Editing a nanobody against archaeal ArsC

The target is the protein ArsC, from Archaea: MKKRILFICTHNANRSQIAEGFVNNLYSDRYEAYSAGMQPTEINPISIEIMKEIGIDISKYKSKGIEDFLDKEFDYVVMLCDSSVGCPFFPGGKEYIHMNFEDPSVFKGNEEDIMTSYRKLRDEIGKWIKDTFIDSKK

The starting binder is a nanobody, numbered sequentially along its chain: QVQLQESGGGLVQPGGSLRLSCIASGRTVSISTMGWFRQVPGKERTFVSGILLSLGLIYYVNSVKGRFTISRDRAKNTVYLQMNSLKPEDTAVYYCAADIYYTGQIYWGQGTQVTVSS

Structure prediction before any mutation:
């Protein structure tokens, strides 16, 4: 039976969606991932684009609130919270992991600077997931 | 260190209301999230409601949504839980909780009994 992972960030627009995309597209033989936000908005088109660049389609994903998941249980709950915002209580996890990735909504610069920063974030999230859920679980 | 003290529990008839209070003391500036959990004897504590203090974000477990309201008095370092339309299944010990240092370390109060009986 697949292990269930919930990724939580502030808006469920970038970081947690990217993480969900990596798990469900690369590691779906072992894991089933979900994502939510404390204050959901909409998935960011930039995140859709940079994931498409590496062959992962998240264009149909929806931004969802943590309240939709409070009656569900997960093997892992991953808190992608900013240090300035903090993390919500989420009771349905068997194991909790805290990892801080920068909120990309604050990235500045011209369009190419912003795209480069999103690609860096994407790659950092992808590497962290592999290190945490694949390599460390041997 | 942070200390949490609940009050406001009691006995009430179905359909009634109670207001719980949780006063935080000690290093309260370090608190990022406060909320309420409840525990029925023989079962694990379950989440009721939370408030993320930095953004004022409020959320509830579905079974209490629309009936319970969490709020904060910043000047008094106090969090409240207004419980309306109470049902027998709301009977539990209610615990205040606070998260410190954004690391998932949770401090707990001693609990306050809420009993809803006909």
């Amino acid at each position: 039976m697949k292990k269930r992972i919930l990724f939580i960030c502030t808006h469920n627009a970038n970081r947690s969606q990217i993480a969900e995309g990596f798990v469900n597209n690369l590691y779906s033989d072992r894991y089933e991932a979900y994502s939510a936000g404390m204050q959901p908005t909409e998935i960011n088109p930039i995140s859709i684009e940079i994931m498409k660049e590496i062959g992962i389609d998240i264009s149909k994903y929806k931004s969802k609130g943590i309240e939709d998941f409070l009656d569900k249980e997960f093997d892992y709950v991953v808190m992608l919270c900013d240090s300035s915002v903090g993390c919500p209580f989420f009771p349905g996890g068997k194991e909790y992991i805290h990892m801080n990735f920068e909120d990309p909504s604050v990235f500045k610069g011209n369009e190419e600077d912003i795209m480069t920063s999103y690609r860096k974030l994407r790659d950092e999230i992808g590497k962290w997931i592999k290190d945490t859920f694949i390599d460390s679980k041997k | 260190q942070v200390q949490l003290q609940e009050s406001g529990g009691g006995l009430v008839q179905p359909g009634g209301s109670l207001r719980l209070s949780c006063i935080a003391s000690g290093r309260t500036v370090s608190i990022s999230t406060m909320g309420w959990f409840r525990q029925v004897p023989g079962k694990e504590r379950t989440f009721v409601s939370g408030i993320l203090l930095s953004l004022g974000l409020i959320y509830y477990v579905n079974s209490v949504k629309g009936r319970f309201t969490i709020s904060r008095d910043r000047a008094k370092n106090t969090v409240y839980l207004q419980m309306n339309s109470l049902k027998p299944e709301d009977t539990a010990v209610y615990y205040c909780a606070a998260d410190i240092y954004y690391t998932g370390q949770i401090y707990w109060g001693q609990g306050t009994q809420v009993t809803v009986s006909s």

Every structure and every verdict on binding here comes from computation rather than experiment.

The first mutant is G35R/L57T/T103S, and its complex with the target is predicted to form far less readily than the starting design's. It cannot be placed on ArsC with any confidence, so only the old contacts offer clues. G35, in CDR1, grazes the target's F89, while L57 in CDR2 lies against the target's M38 and Q39, and T103 in CDR3 just reaches its H98. A long, charged arginine may not fit where a glycine sits beside an aromatic ring, and threonine offers less greasy surface than leucine. With the edits made together, none can be singled out, and the starting design stays.

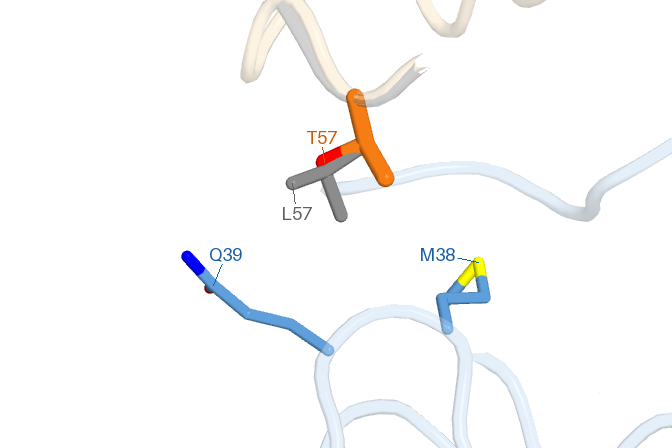
L57T near the target's M38 and Q39, with the mutant laid onto the earlier design's pose; in all close-ups the old side chain is gray, the new one orange and the target's residues blue. Each close-up shows one of several predicted models, with close polar atoms joined by dashes; the text follows the consensus of the predictions, so the two can differ.

Swapping in Y102→G/G104→L, both in CDR3, is expected to make the nanobody a stronger binder. The tyrosine at 102 rests against the target's S83 and G86, and the glycine replacing it makes no lasting contact. Position 104 only brushes the target's H98, whether it holds glycine or leucine. These contacts don't explain the gain, though moving a flexible glycine along the loop might let it settle differently. Both edits are carried forward in what is now the best design so far.

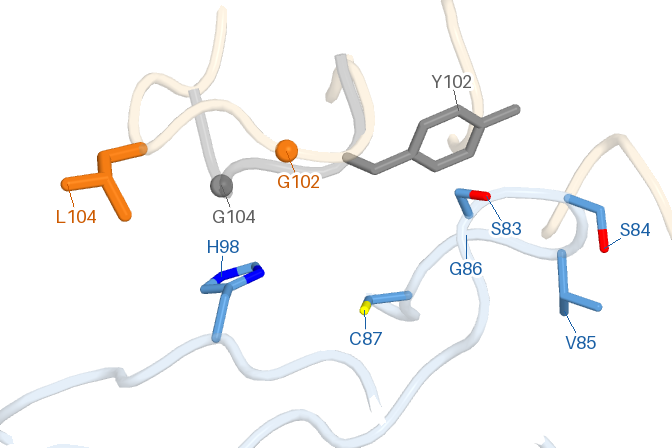
Y102→G/G104→L, with the target's S83 through C87 and H98.

Applied to this new design, D99→I is predicted to be highly beneficial for binding. This CDR3 position leans on the target's F89 before and after, but the chemistry is very different. Burying aspartate against a phenyl ring means stripping water from a charge, whereas isoleucine gives the ring a hydrocarbon partner. The binder's L104 also now nestles against the target's M79, C87 and Y96. The likely reading is that removing the charge lets CDR3 form a broader hydrophobic surface against ArsC. The isoleucine is kept.

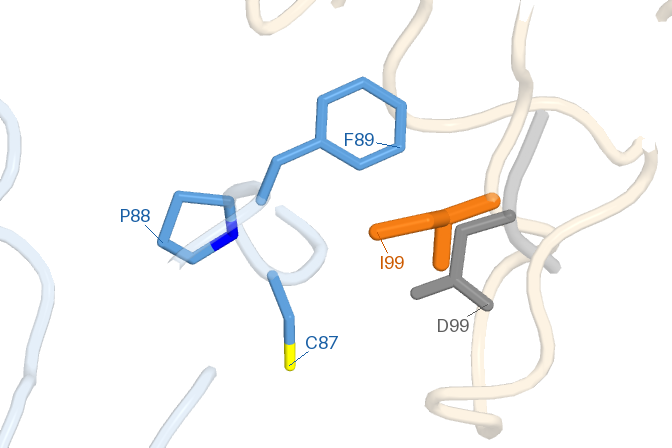
D99→I beside the target's C87, P88 and F89.

The next mutant is S54→A/T103→S, and its computed effect on binding is about neutral. In CDR2, S54 hydrogen bonds to the backbone of the target's V85. Alanine has no hydroxyl to do that and only skims the target's S84 and V85. Position 103 loses its faint touch on the target's H98, and the binder's L52 shifts from the target's G86 to P88. The serine's hydrogen bond looks dispensable, perhaps because water can stand in for it. Neither edit is adopted here.

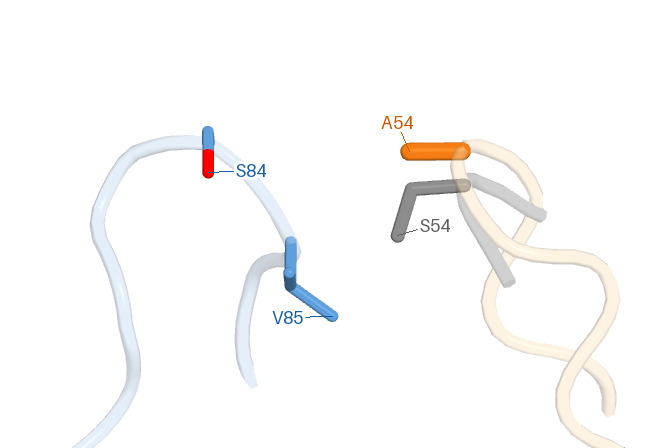
S54→A next to the target's S84 and V85.

T33→E/L57→V renders the binder far less potent in the predictions than the best design so far. In CDR1, T33 hydrogen bonds to the backbone of the target's C87 and sits against F89. Glutamate instead bonds to the backbone of the target's F89 and presses on P88 and that same ring. Valine at 57 holds the target's Q39 but not M38, and the binder's Y101 comes away from the target's V85. A carboxylate in such nonpolar surroundings is a plausible cause, echoing position 99, although it is not tested alone. Both edits are dropped.

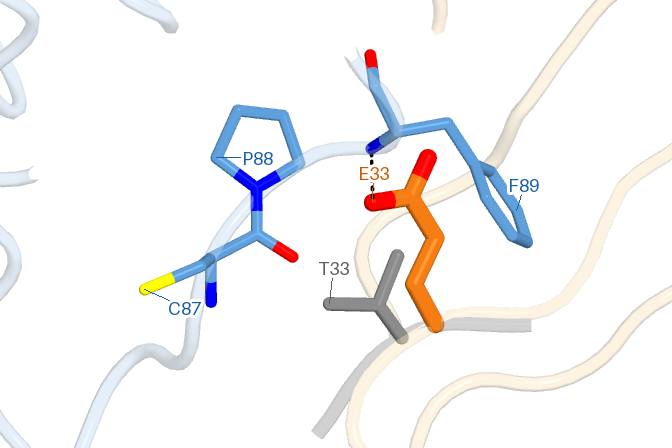
T33→E among the target's C87, P88 and F89.

With S32→R/Y101→I, the nanobody is predicted to bind much worse, and no reliable arrangement of the complex emerges. Both original residues face the same loop of ArsC. S32, in CDR1, lightly touches the target's V85, G86 and C87, while Y101, in CDR3, lies along its S84, V85 and G86. Arginine may be too bulky so near that loop, and isoleucine changes the shape offered to it, but this mutant cannot separate the two. It is set aside.

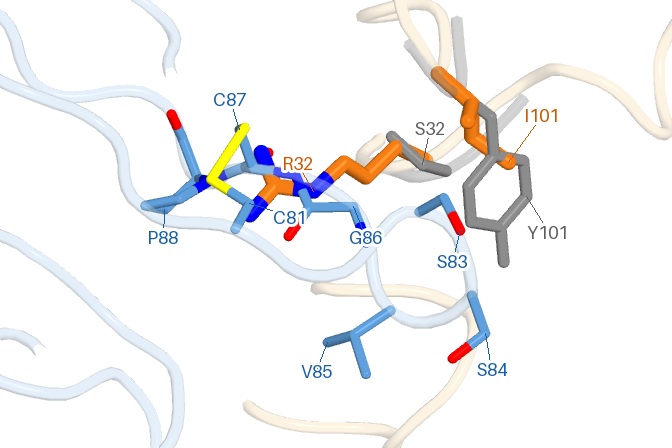
S32→R/Y101→I laid onto the earlier design's pose, with the target's C81 and S83 through P88.

If the binder takes on L57→H/I99→L/G102→Y, the modelled complex forms less readily. Histidine keeps leucine's contacts with the target's M38 and Q39 and adds a hydrogen bond to the M38 backbone. Leucine at 99 extends from the target's F89 to C87 and P88, and the restored tyrosine at 102 only grazes its S83 and H98. The binder's S32 and S54 gain hydrogen bonds to the backbone of the target's C87 and S84, respectively.

Meanwhile the target's E67 loses both its salt bridge with the binder's K65 and its hydrogen bond with the backbone of the binder's Y60. Those framework contacts may be worth more than the additions, though no one edit can be blamed for their loss. The best design so far is unchanged.

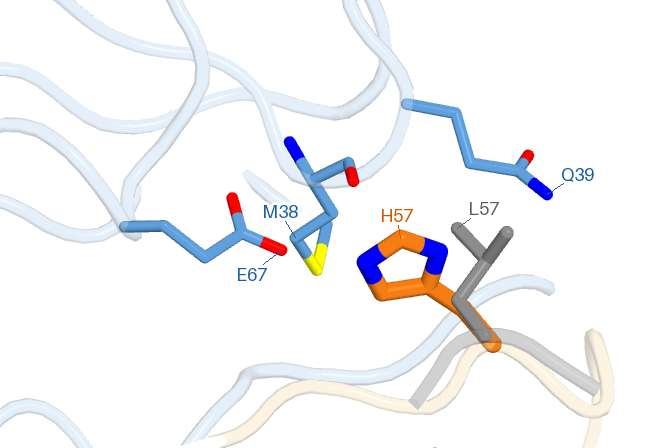
L57→H, with the target's M38, Q39 and E67.

Swapping in S54→A/G56→D/L57→V, all in CDR2, should leave the nanobody a stronger binder, according to the prediction. Alanine again gives up the hydrogen bond to the target's V85, and the binder's L52 again moves from the target's G86 to P88. Position 56 has no persistent contact as either glycine or aspartate. This time valine at 57 reaches both the target's M38 and Q39, as leucine does.

The contacts leave the gain unexplained, although aspartate might help shape the CDR2 turn. Since valine is clearly acceptable here, T33→E becomes the likelier source of the earlier large loss. All three edits join the best design so far.

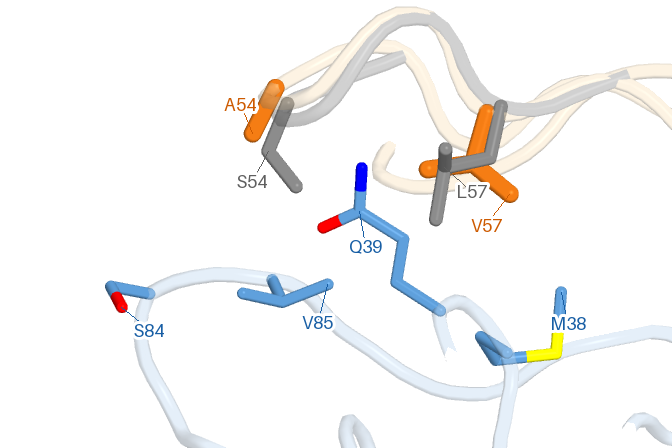
L57→V and S54→A, with the target's M38, Q39, S84 and V85.

M34→I/I58→T is predicted to be roughly neutral for binding. Position 34, in CDR1, has only a glancing contact with the target's F89 either way, and the same goes for position 58, in CDR2, with the target's E67. Both probably point mostly away from the interface, leaving their chemistry little to act on. The edits are not kept.

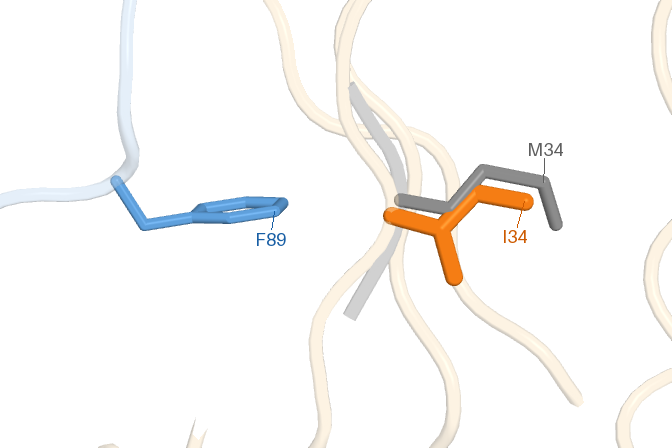
M34→I near the target's F89.

For Y101→K, the expected effect on binding is also about neutral. The tyrosine now lies along the target's S83, S84, V85 and G86, while lysine merely brushes S83. Losing so much contact at no apparent cost suggests that the ring adds little net benefit on this fairly polar stretch. Tyrosine stays.

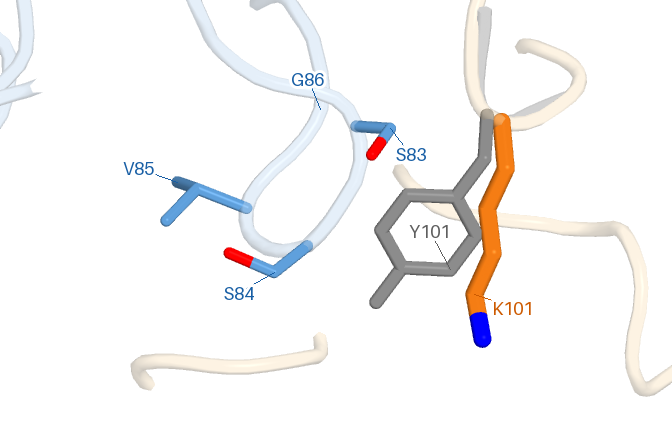
Y101→K alongside the target's S83 through G86.

Y101→R leaves the binder about as potent as the best design so far in the predictions. Arginine exchanges the ring's broad contact for a hydrogen bond to the backbone of the target's S84. As lysine does equally well without that bond, the position seems simply to tolerate long, charged side chains. Arginine is not adopted.

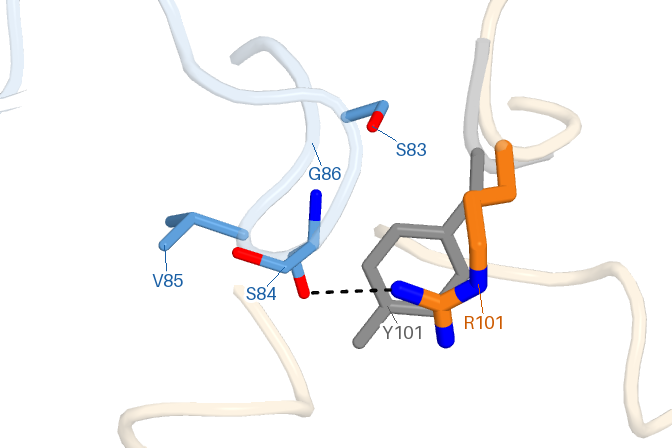
Y101→R alongside the target's S83 through G86.

With S30→E, the nanobody is computed to bind much as before. Neither serine nor glutamate at this CDR1 position stays in touch with ArsC, so the new charge presumably remains in water, where it costs little. The serine is retained.

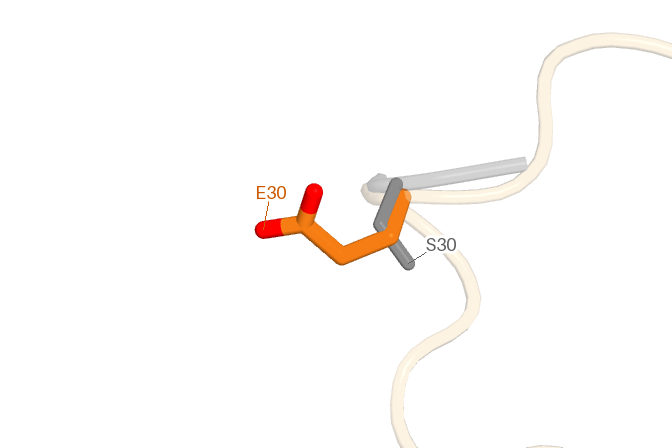
S30→E, with no target residue close enough to be drawn.

If the binder undergoes A97→S, its complex is predicted to form far less readily, and the mutant has no dependable placement on the target. At the base of CDR3, the methyl group of A97 sits against the target's F89. Serine adds only a hydroxyl, but a hydroxyl buried beside that ring would probably lack a good hydrogen-bonding partner. Because this edit comes alone, it is direct evidence of how sensitive the position is. Alanine stays.

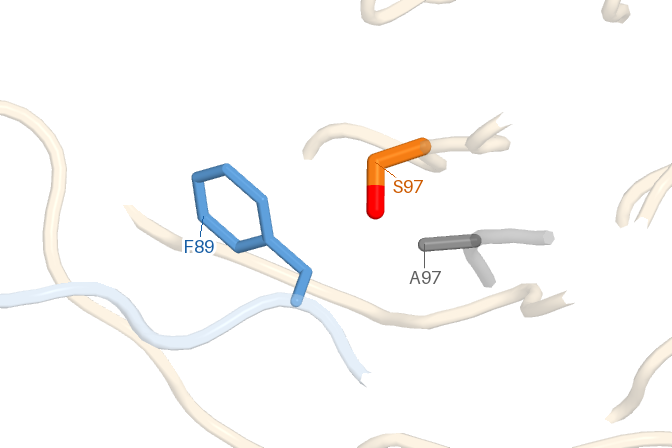
A97→S beside the target's F89.

Swapping in S32→G/Y101→K is expected to give an about equally good binder. Glycine keeps only a faint touch on the target's V85, and lysine loosely skirts its S83, S84 and G86. The target's P88 passes from the binder's L52 to I99, and the backbone of the binder's G102 gains a hydrogen bond to the target's H98. Position 32 can evidently shrink, and 101 again accepts change. That hints that arginine at 32 was the trouble in S32→R/Y101→I, though isoleucine at 101 is never tested alone. Neither edit is carried forward.

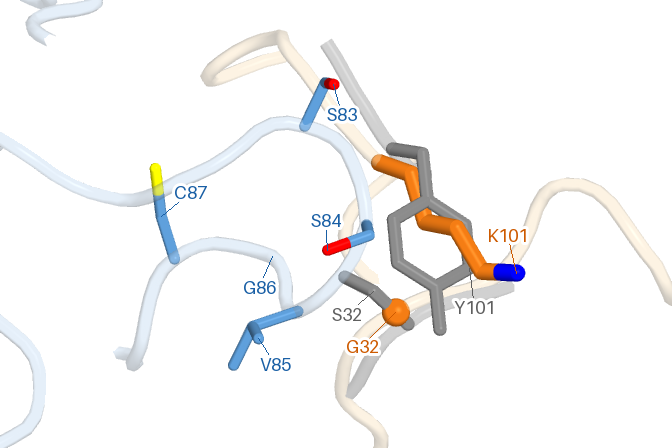
Y101→K and S32→G, with the target's S83 through C87.

Applied together, M34→I/I58→T/Y101→K are predicted to make little difference to binding. Positions 34 and 58 still only graze the target's F89 and E67, and lysine stays loosely near its S83 and S84. The binder's S32 now meets the target's G86 and hydrogen bonds to the C87 backbone, while the binder's T33 takes over the target's P88 from L52. Combining these neutral changes reshuffles contacts without bringing a gain, and they are left out.

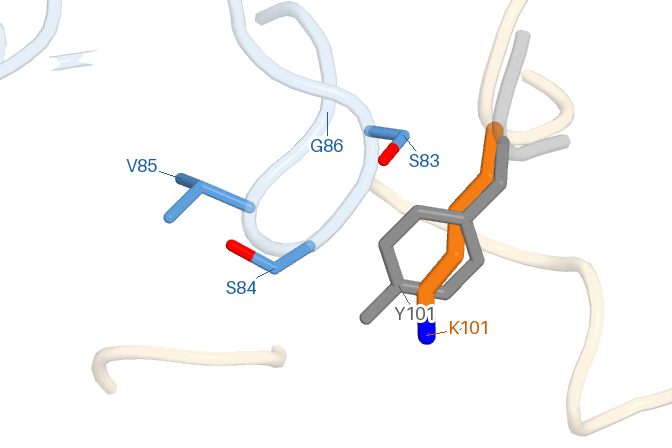
Y101→K with the target's S83 through G86.

The overall best design carries S54→A/G56→D/L57→V/D99→I/Y102→G/G104→L. It is predicted to bind far better than the start, with a confidently modelled interface.

Its sequence is: QVQLQESGGGLVQPGGSLRLSCIASGRTVSISTMGWFRQVPGKERTFVSGILLALDVIYYVNSVKGRFTISRDRAKNTVYLQMNSLKPEDTAVYYCAAIIYGTLQIYWGQGTQVTVSS

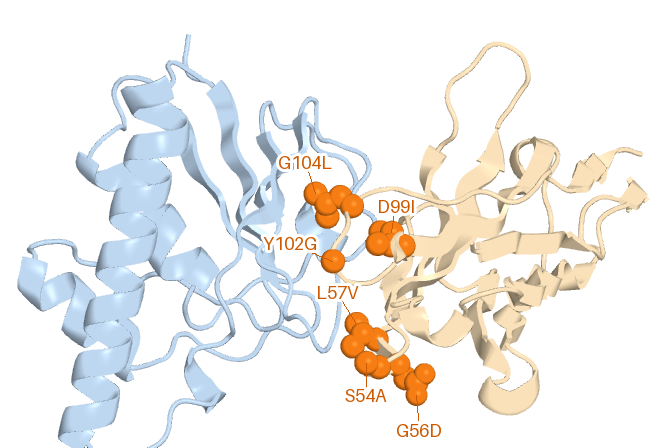
The whole final complex, with the target pale blue, the binder pale orange and the side chains that differ from the start as orange spheres.

Above all, the predictions favor a snug, largely nonpolar pocket for the target's F89, built from the binder's T33, F37, F47, A97, I99 and I106. Position 97 does best as alanine, and 99 much prefers isoleucine to aspartate. Hydrophobic side chains extend the interface on either side, with the binder's L104 against the target's M79, C87, Y96 and H98, and its L52, L55 and V57 covering the target's M38, Q39, V85 and P88.

The favored designs also keep the hydrogen bonds from the binder's T33 and Y59 to the backbone of the target's C87 and F89, along with the hold of the binder's Y60 backbone and K65 on the target's E67. Binder positions 30, 34, 54, 58, 101 and 103 accept some variation. The predictions argue most clearly against a hydroxyl at 97 or an acid at 99 and, less certainly, against glutamate at 33 or arginine at 32 or 35.